Student: The target is an Sm domain-containing protein from Mesangiospermae: MASITEEESAVKEPLDLIRLSLDERIYVKLRSDRELRGKLHAYDQHLNMILGDVEEVVTTVEIDDETYEEIVRTTKRTVPFLFVRGDGVILVSPPLRTA

The starting antibody Fv, numbered sequentially along each chain, is: VH: EVQLVESGGGLVQPGGSLRLSCAASGFTFSSFDMNWVRQAPGKGLEWVGEILSEFNGGTTHYAESVKGRFTISRDDSKNSLYLQMNSLKTEDTAVYYCARLGLPTPGADRDTIRESPWGQGTTVTVSS VL: DIVMTQTPLSLSVTPGQPASISCKSSQSYGNNLLNFLFNWVLQKPGQSPQRLIYEASNRDSGVPDRFSGSGSGTDFTLKISRVEAEDVGVYYCMQSLVPPTFGQGTKLEIK

Modelled complex:
Amino acid sequence: MASITEEESAVKEPLDLIRLSLDERIYVKLRSDRELRGKLHAYDQHLNMILGDVEEVVTTVEIDDETYEEIVRTTKRTVPFLFVRGDGVILVSPPLRTA
Amino acid sequence: EVQLVESGGGLVQPGGSLRLSCAASGFTFSSFDMNWVRQAPGKGLEWVGEILSEFNGGTTHYAESVKGRFTISRDDSKNSLYLQMNSLKTEDTAVYYCARLGLPTPGADRDTIRESPWGQGTTVTVSS
Amino acid sequence: DIVMTQTPLSLSVTPGQPASISCKSSQSYGNNLLNFLFNWVLQKPGQSPQRLIYEASNRDSGVPDRFSGSGSGTDFTLKISRVEAEDVGVYYCMQSLVPPTFGQGTKLEIK
């Protein structure tokens, strides 16, 4: 395994963080209140991505008609491979090991 | 099983309009980006455009040769894909296919990755 | 756009013999992204296109195991270990990046 220390210290642009995350599980937040966690197999400069072993979490907020309180619901799904279009991506978070 | 069926082709004069339809069945249509591909007589396959699933933002993209003249839409409640063609040119003469070219989005059956349906095509002829 | 270039453009094969078709992309797109979105498509005479291989090397449902795909980067190959009469048609490589593009096609004939 090549040293990743030199690569991590050379992070200068957002895509550098993604490059270091190749083959790692990453977090992706999409515009449609969807969150993905999956292994980054491939990407490009537009954040088009191939993710593997993906967990999708969808969060919805509803108002209870009787109590007027917010009800937060989450649903999870798994997808073995997923192509993510970059124009729908809000945020990509690399592995926590960068600290 | 998994099917895509195009309709709406025909003979039209240059400058005219046609609307193609594609009826989908046997899979979760709303979970896929959908594409139009055409094939001129004796020629290869040419991508015309796409409309993305809601998961991917629902946007449309077009080949430069049709941009501004063609409009793609979908109705997920009817499992239908549409291509509105305006200002038609003789160069638009082709068999038009609807196709599922991409990988699935969440909500798709996990086994659908091993299938990539194409329709049977509908012929558009643009001539005087 | 990514240009896909196939060789040969025409291939005549004795039944039972192998065949090989090459496809080169004008660039490797992103960090290995093209491999996941690279496909081989067959159009038999009088029929609509149908995909044979996805993700460069995986066979679609119902595709005989005599078909195999390989390659990475910019160079991809489709091989047929033993050509049969039903294999005649035009073979296209394609990539489903934005925008999707197709090779020129390779016409396979039986001699």

Tutor: All structures here are predicted, and the binding outcomes are computed from their interfaces rather than measured.

Student: What does heavy-chain Glu50Arg + Leu103Ile with light-chain Asn31Gly do?

Tutor: Heavy-chain Glu50 forms a salt bridge with target Arg85, Leu103 rests on target Phe83, and light-chain Asn31 lies against target Tyr43, their backbones hydrogen-bonded. Computed binding goes down, so the starting design remains the incumbent. No reliable pose emerges. Placing a positive charge opposite target Arg85 may hurt, but the mutations cannot be judged separately.

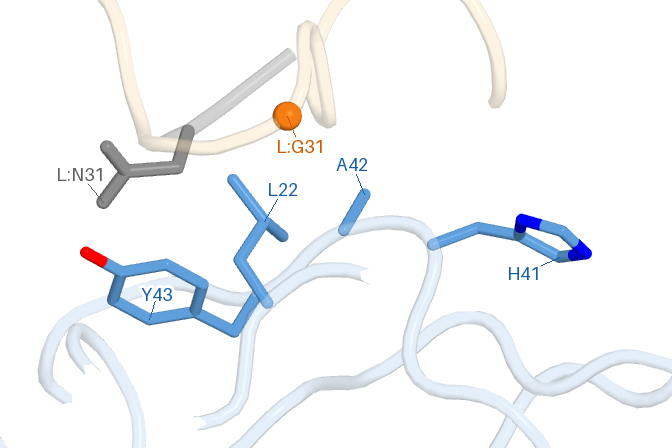
Light-chain Asn31Gly near target Leu22 and Tyr43, with the old side chain gray, the new one orange and target residues blue. Here and below, any dashes link polar atoms that lie close in one sampled model; a bond that most other predictions lack is treated as absent in the text.

Student: And heavy-chain Ile113Arg, in CDR-H3?

Tutor: The isoleucine has no lasting contact with the target. This step brings a predicted gain and becomes the incumbent. Arginine reaches target Phe81, and heavy-chain Pro104 gains a backbone hydrogen bond with target Phe83. A long, positively charged side chain suits an aromatic ring and may help settle the loop against this strand.

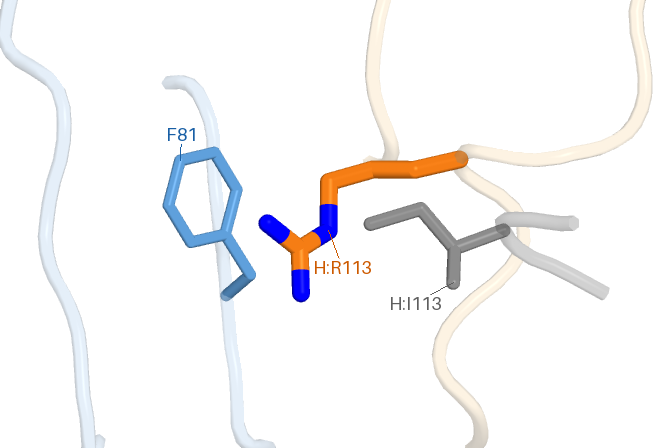
Heavy-chain Ile113Arg beside target Phe81.

Student: What about light-chain Asn31Tyr + Phe36Leu + Glu55Arg?

Tutor: Asn31 contacts target Leu22 and Tyr43; Phe36 covers target His41, Ala42, Ile50 and Phe81; Glu55 grazes that same Phe81. The predicted effect is strongly negative. The variant cannot be placed with confidence, so crowding by tyrosine or removal of the phenylalanine ring are only possible explanations.

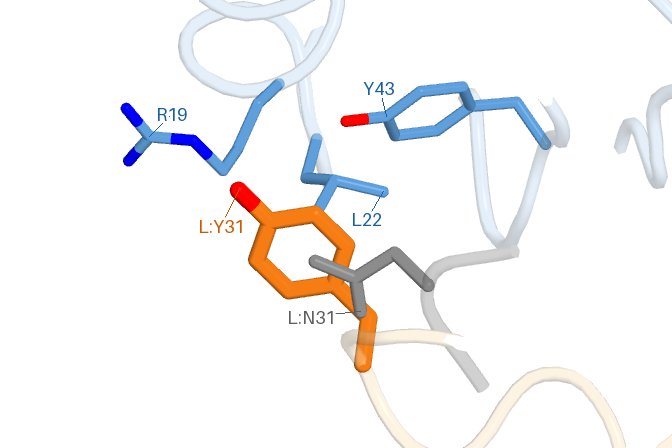
Light-chain Asn31Tyr, overlaid on the earlier pose, near target Arg19, Leu22 and Tyr43.

Student: How does heavy-chain Thr59Tyr with light-chain Phe36Tyr + Val98Ala fare?

Tutor: Thr59 hydrogen-bonds to target Asp87, Phe36 covers the patch just described, and Val98 brushes target Asn48 and Arg85. Computed binding is essentially unchanged, and the incumbent stays. Heavy-chain Tyr59 leans on target Asp87, light-chain Ala98 skims target Arg85, and light-chain Tyr36 keeps the old ring's contacts, suggesting that either aromatic fits there.

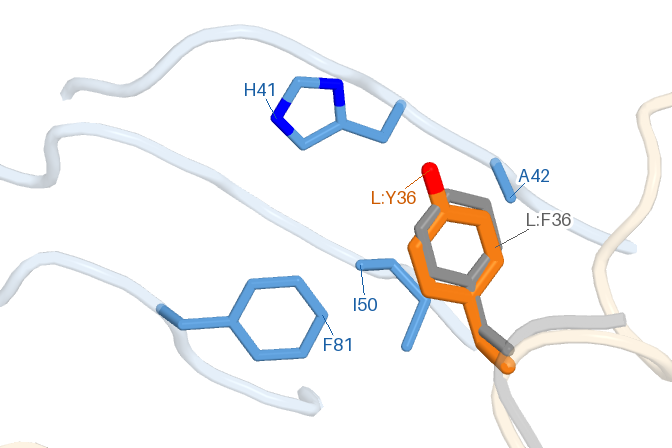
Light-chain Phe36Tyr with target His41, Ala42, Ile50 and Phe81.

Student: What happens with heavy-chain Gly107Lys?

Tutor: This CDR-H3 glycine hydrogen-bonds through its backbone to target Glu56 and Arg77. There is a large predicted loss. Lysine hardly reaches target Arg77, and the backbone bond between heavy-chain Pro104 and target Phe83 disappears. The loop may need glycine's conformational freedom, and a positive charge near an arginine could add repulsion.

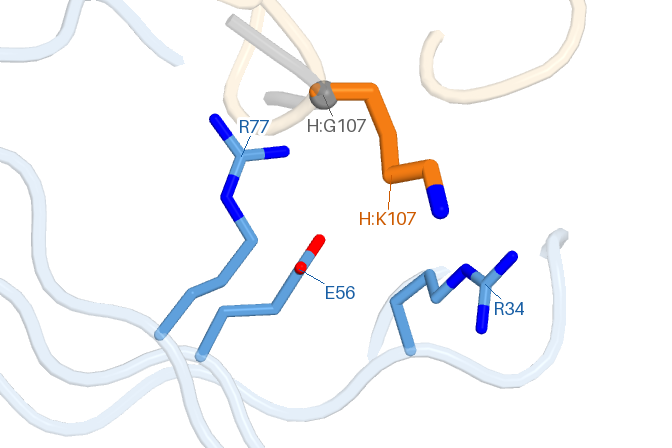
Heavy-chain Gly107Lys near target Arg34, Glu56 and Arg77.

Student: And light-chain Tyr29Arg + Asn31Gln + Leu37Phe, all in CDR-L1?

Tutor: Tyr29 rests on target Asp44, Asn31 on target Leu22 and Tyr43, and Leu37 on target Phe83. Computed binding goes up, and all three are carried forward. Arg29 adds a salt bridge to target Asp44, Gln31 preserves the earlier contacts and backbone bond, and Phe37 spans target Ile50 and Phe83. Charge pairing and fuller hydrophobic coverage plausibly outweigh losing the heavy-chain Glu50 salt bridge, though no mutation can take sole credit.

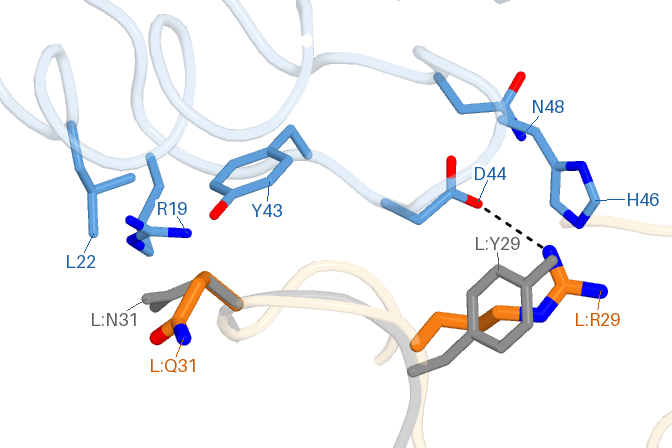
Light-chain Asn31Gln + Tyr29Arg near target Leu22, Tyr43 and Asp44.

Student: What comes of heavy-chain Asn56Asp + Leu103Phe with light-chain Val98Ser?

Tutor: Asn56 lies against target Arg85, Leu103 meets target Phe81 and Phe83, and Val98 now has no consistent partner. The predicted effect is negative. Asp56 stays against target Arg85 without a salt bridge, and Ser98 only grazes it. Phe103 extends to target Ile50, while light-chain Leu33 loses that residue and light-chain Phe36 loses target Phe81. The larger ring may compete with its neighbors for space.

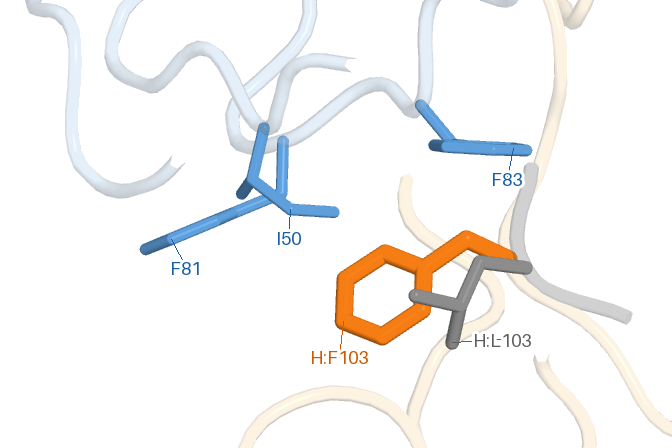
Heavy-chain Leu103Phe among target Ile50, Phe81 and Phe83.

Student: How about heavy-chain Arg113Val with light-chain Phe36Tyr + Phe37Gly?

Tutor: Arg113 touches target Phe81; Phe36 meets target Ala42, Ile50 and Phe81; Phe37 covers target Ile50 and Phe83. Computed binding goes down sharply. Tyr36 again keeps the ring's contacts, but neither Val113 nor Gly37 holds onto the target. Uncovering the hydrophobic patch is the likely cost.

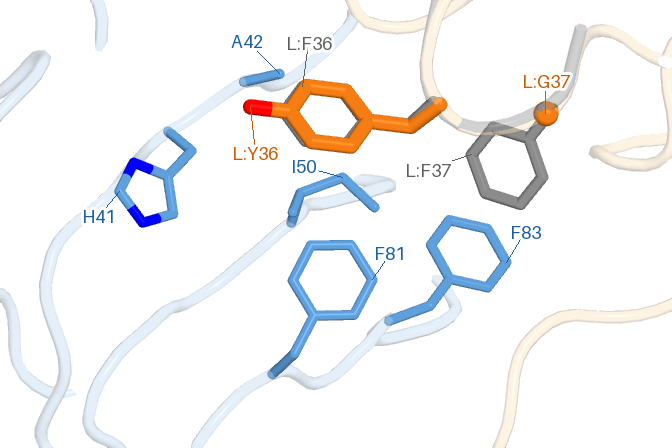
Light-chain Phe36Tyr + Phe37Gly near target Ala42, Ile50, Phe81 and Phe83.

Student: What does heavy-chain Phe55Asn + Asp109Ile with light-chain Gly30Tyr give?

Tutor: Phe55 leans on target Arg34, Asp109 skims target Arg77, and Gly30 lightly touches target Tyr43 and Asp44. The step gives a large predicted loss. Without a dependable pose, contacts cannot explain it, although removing one ring and inserting another where glycine sits could both disturb the fit.

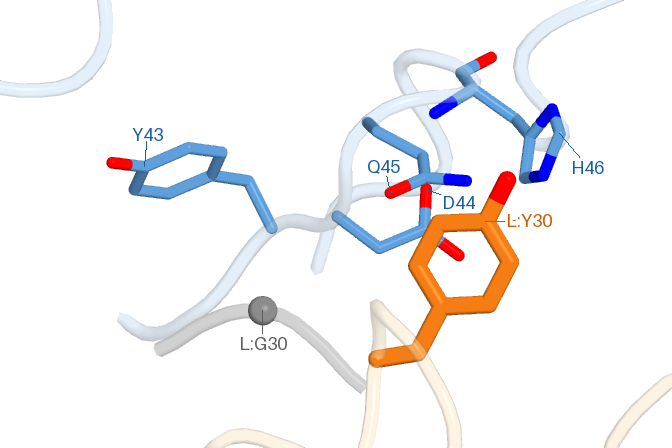
Light-chain Gly30Tyr, overlaid on the earlier pose, near target Tyr43, Asp44, Gln45 and His46.

Student: And heavy-chain Pro104Ala + Arg113Val with light-chain Phe37Leu?

Tutor: Pro104 bonds to the backbone of target Phe83, Arg113 meets target Phe81, and Phe37 spans target Ile50 and Phe83. Here the predicted effect is strongly negative. Ala104 makes only faint contact, Val113 makes none that lasts, and Leu37 retains just target Phe83. Proline may help shape the loop for backbone pairing, but its effect is mixed with the lost packing.

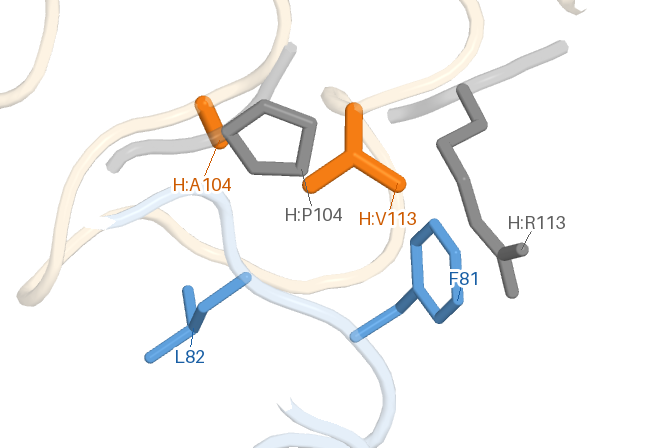
Heavy-chain Pro104Ala + Arg113Val near target Phe81 and Leu82.

Student: What does heavy-chain Leu103Phe do on its own?

Tutor: Leucine sits against target Phe81 and Phe83. With phenylalanine, computed binding goes down. The ring adds target Ile50, but heavy-chain Pro104 loses its backbone bond, heavy-chain Thr105 leaves target Phe83, and heavy-chain Pro106 shifts from target Leu30 to Glu56 and Leu82. Extra bulk seems to displace the loop, so a local contact comes at a wider cost.

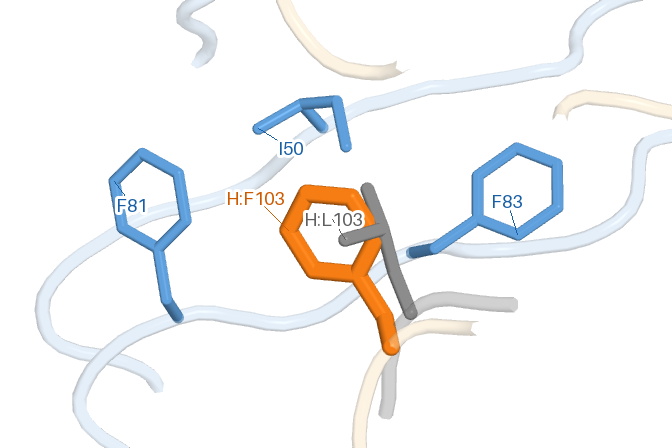
Heavy-chain Leu103Phe beside target Ile50, Phe81 and Phe83.

Student: And in combination, as heavy-chain Leu103Phe + Asp109Glu + Arg113Phe?

Tutor: Leu103 has those same partners, Asp109 brushes target Arg77, and Arg113 rests on target Phe81. The result is a predicted loss. Phe103 again reaches target Ile50 while the neighboring backbone bond disappears, and neither Glu109 nor Phe113 finds a stable partner. An aromatic ring apparently does not replace the arginine in this setting.

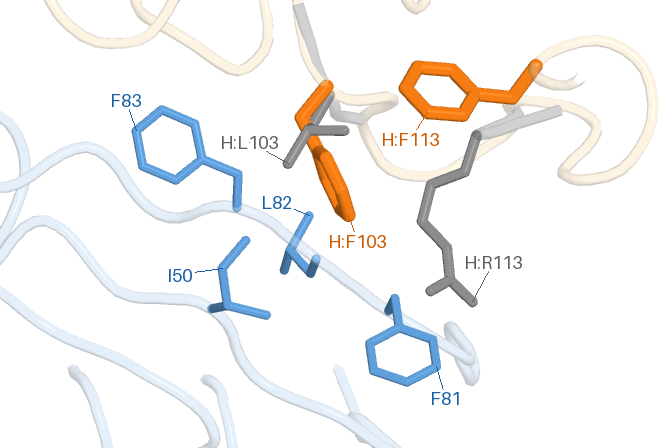
Heavy-chain Leu103Phe + Arg113Phe near target Ile50, Phe81, Leu82 and Phe83.

Student: How does heavy-chain Asp33Arg + Phe55Tyr + Arg113Asn turn out?

Tutor: Asp33 just reaches target Arg85, Phe55 lies on target Arg34, and Arg113 on target Phe81. Computed binding goes down steeply, and no trustworthy pose remains. As with heavy-chain Glu50Arg, an acid near target Arg85 becomes arginine, so repulsion is plausible but unproven.

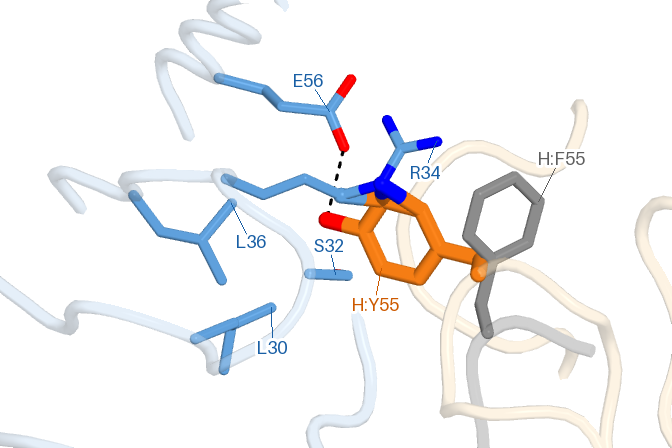
Heavy-chain Phe55Tyr near target Leu30, Ser32 and Arg34.

Student: What about heavy-chain Leu103Val + Pro106Tyr with light-chain Arg29Lys?

Tutor: Leu103 contacts target Phe81 and Phe83, Pro106 contacts target Leu30 and Val84, and Arg29 both presses against target Asp44 and pairs with its charge. The predicted effect is negative. Val103 keeps its partners, and Lys29 keeps only the salt bridge. Tyr106 instead hydrogen-bonds to target Arg34 and Glu56, while heavy-chain Ala108 loses its backbone bond to target Arg77. The new polar contacts may not repay the lost packing and altered loop geometry.

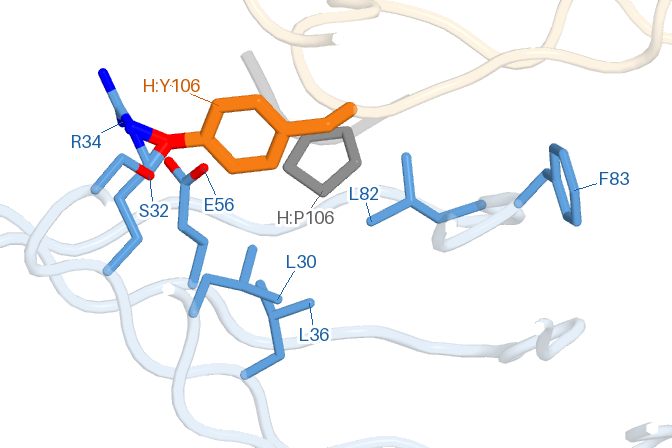
Heavy-chain Pro106Tyr near target Leu30, Arg34 and Glu56.

Student: What happens with heavy-chain Phe32Tyr + Glu54Asp + Asn56Asp?

Tutor: Only Asn56, in CDR-H2, has a steady partner, target Arg85. There is a predicted gain, and this variant becomes the incumbent. Heavy-chain Asp56 and Asp33 now form salt bridges with that arginine, despite Asp56 lying near the like charge of target Asp87. Heavy-chain Phe55 gains target Leu30 and a backbone bond to target Arg31. Tyr32 and Asp54 still lack steady contacts. Because Asn56Asp forms no bridge in its earlier combination, any benefit probably depends on its surroundings.

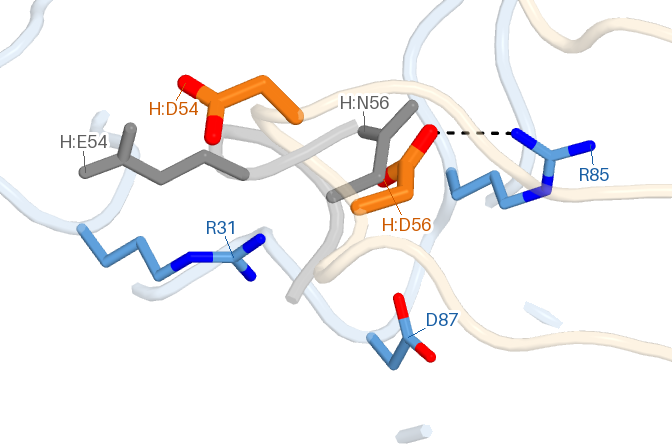
Heavy-chain Asn56Asp + Glu54Asp near target Arg31, Arg85 and Asp87.

Student: And heavy-chain Asp33Thr + Pro106Glu with light-chain Phe37Tyr?

Tutor: Asp33 pairs with target Arg85, Pro106 rests on target Leu30 and Arg34, and Phe37 covers target Ile50 and Phe83. A large predicted loss follows, leaving the incumbent in place. The pose is too uncertain to read, but removing a charge partner and adding polarity at hydrophobic contacts could each contribute.

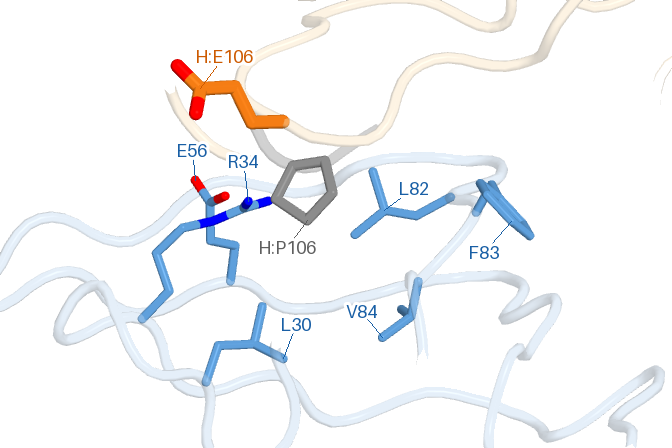
Heavy-chain Pro106Glu near target Leu30, Arg34 and Glu56.

Student: Which design is best overall?

Tutor: The one carrying heavy-chain Phe32Tyr + Glu54Asp + Asn56Asp + Ile113Arg and light-chain Tyr29Arg + Asn31Gln + Leu37Phe. It shows a large predicted gain over the start, with moderate confidence in the modeled interface. Its sequence is: VH: EVQLVESGGGLVQPGGSLRLSCAASGFTFSSYDMNWVRQAPGKGLEWVGEILSDFDGGTTHYAESVKGRFTISRDDSKNSLYLQMNSLKTEDTAVYYCARLGLPTPGADRDTRRESPWGQGTTVTVSS VL: DIVMTQTPLSLSVTPGQPASISCKSSQSRGQNLLNFFFNWVLQKPGQSPQRLIYEASNRDSGVPDRFSGSGSGTDFTLKISRVEAEDVGVYYCMQSLVPPTFGQGTKLEIK

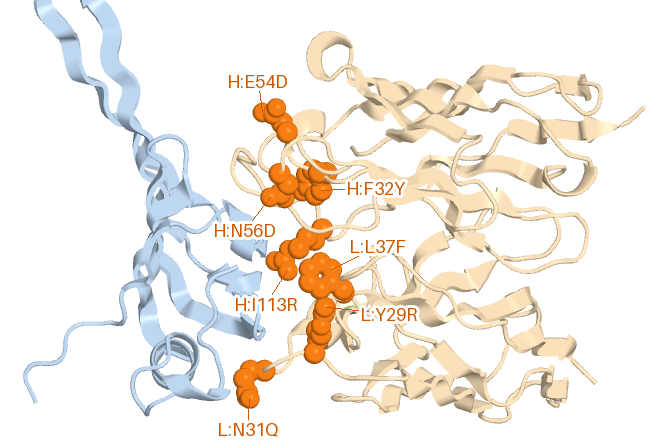
The whole final complex, with the target pale blue, the binder pale orange and side chains that differ from the start as orange spheres.

Student: So what does this target want from a binder?

Tutor: The predictions favor well-fitted cover for target Ile50, Phe81 and Phe83: an aromatic ring at light-chain 36, phenylalanine at light-chain 37, leucine at heavy-chain 103 and arginine at heavy-chain 113, the only mutation with a predicted gain in isolation. They also favor backbone hydrogen bonds, from light-chain Gln31 to target Tyr43, heavy-chain Pro104 to target Phe83, and heavy-chain Gly107 and Ala108 to target Arg77. Nearby, heavy-chain Phe55 and Pro106 supply nonpolar contact with target Leu30.

Opposite charges appear useful too, with acids at heavy-chain 33 and 56 facing target Arg85 and arginine at light-chain 29 near target Asp44, though that evidence comes from combined mutations. The clearest things to avoid are phenylalanine at heavy-chain 103 and lysine at heavy-chain 107. More tentatively, the predictions disfavor positive charge near target Arg85, replacing the prolines at heavy-chain 104 and 106, and shrinking the side chains that cover the hydrophobic patch.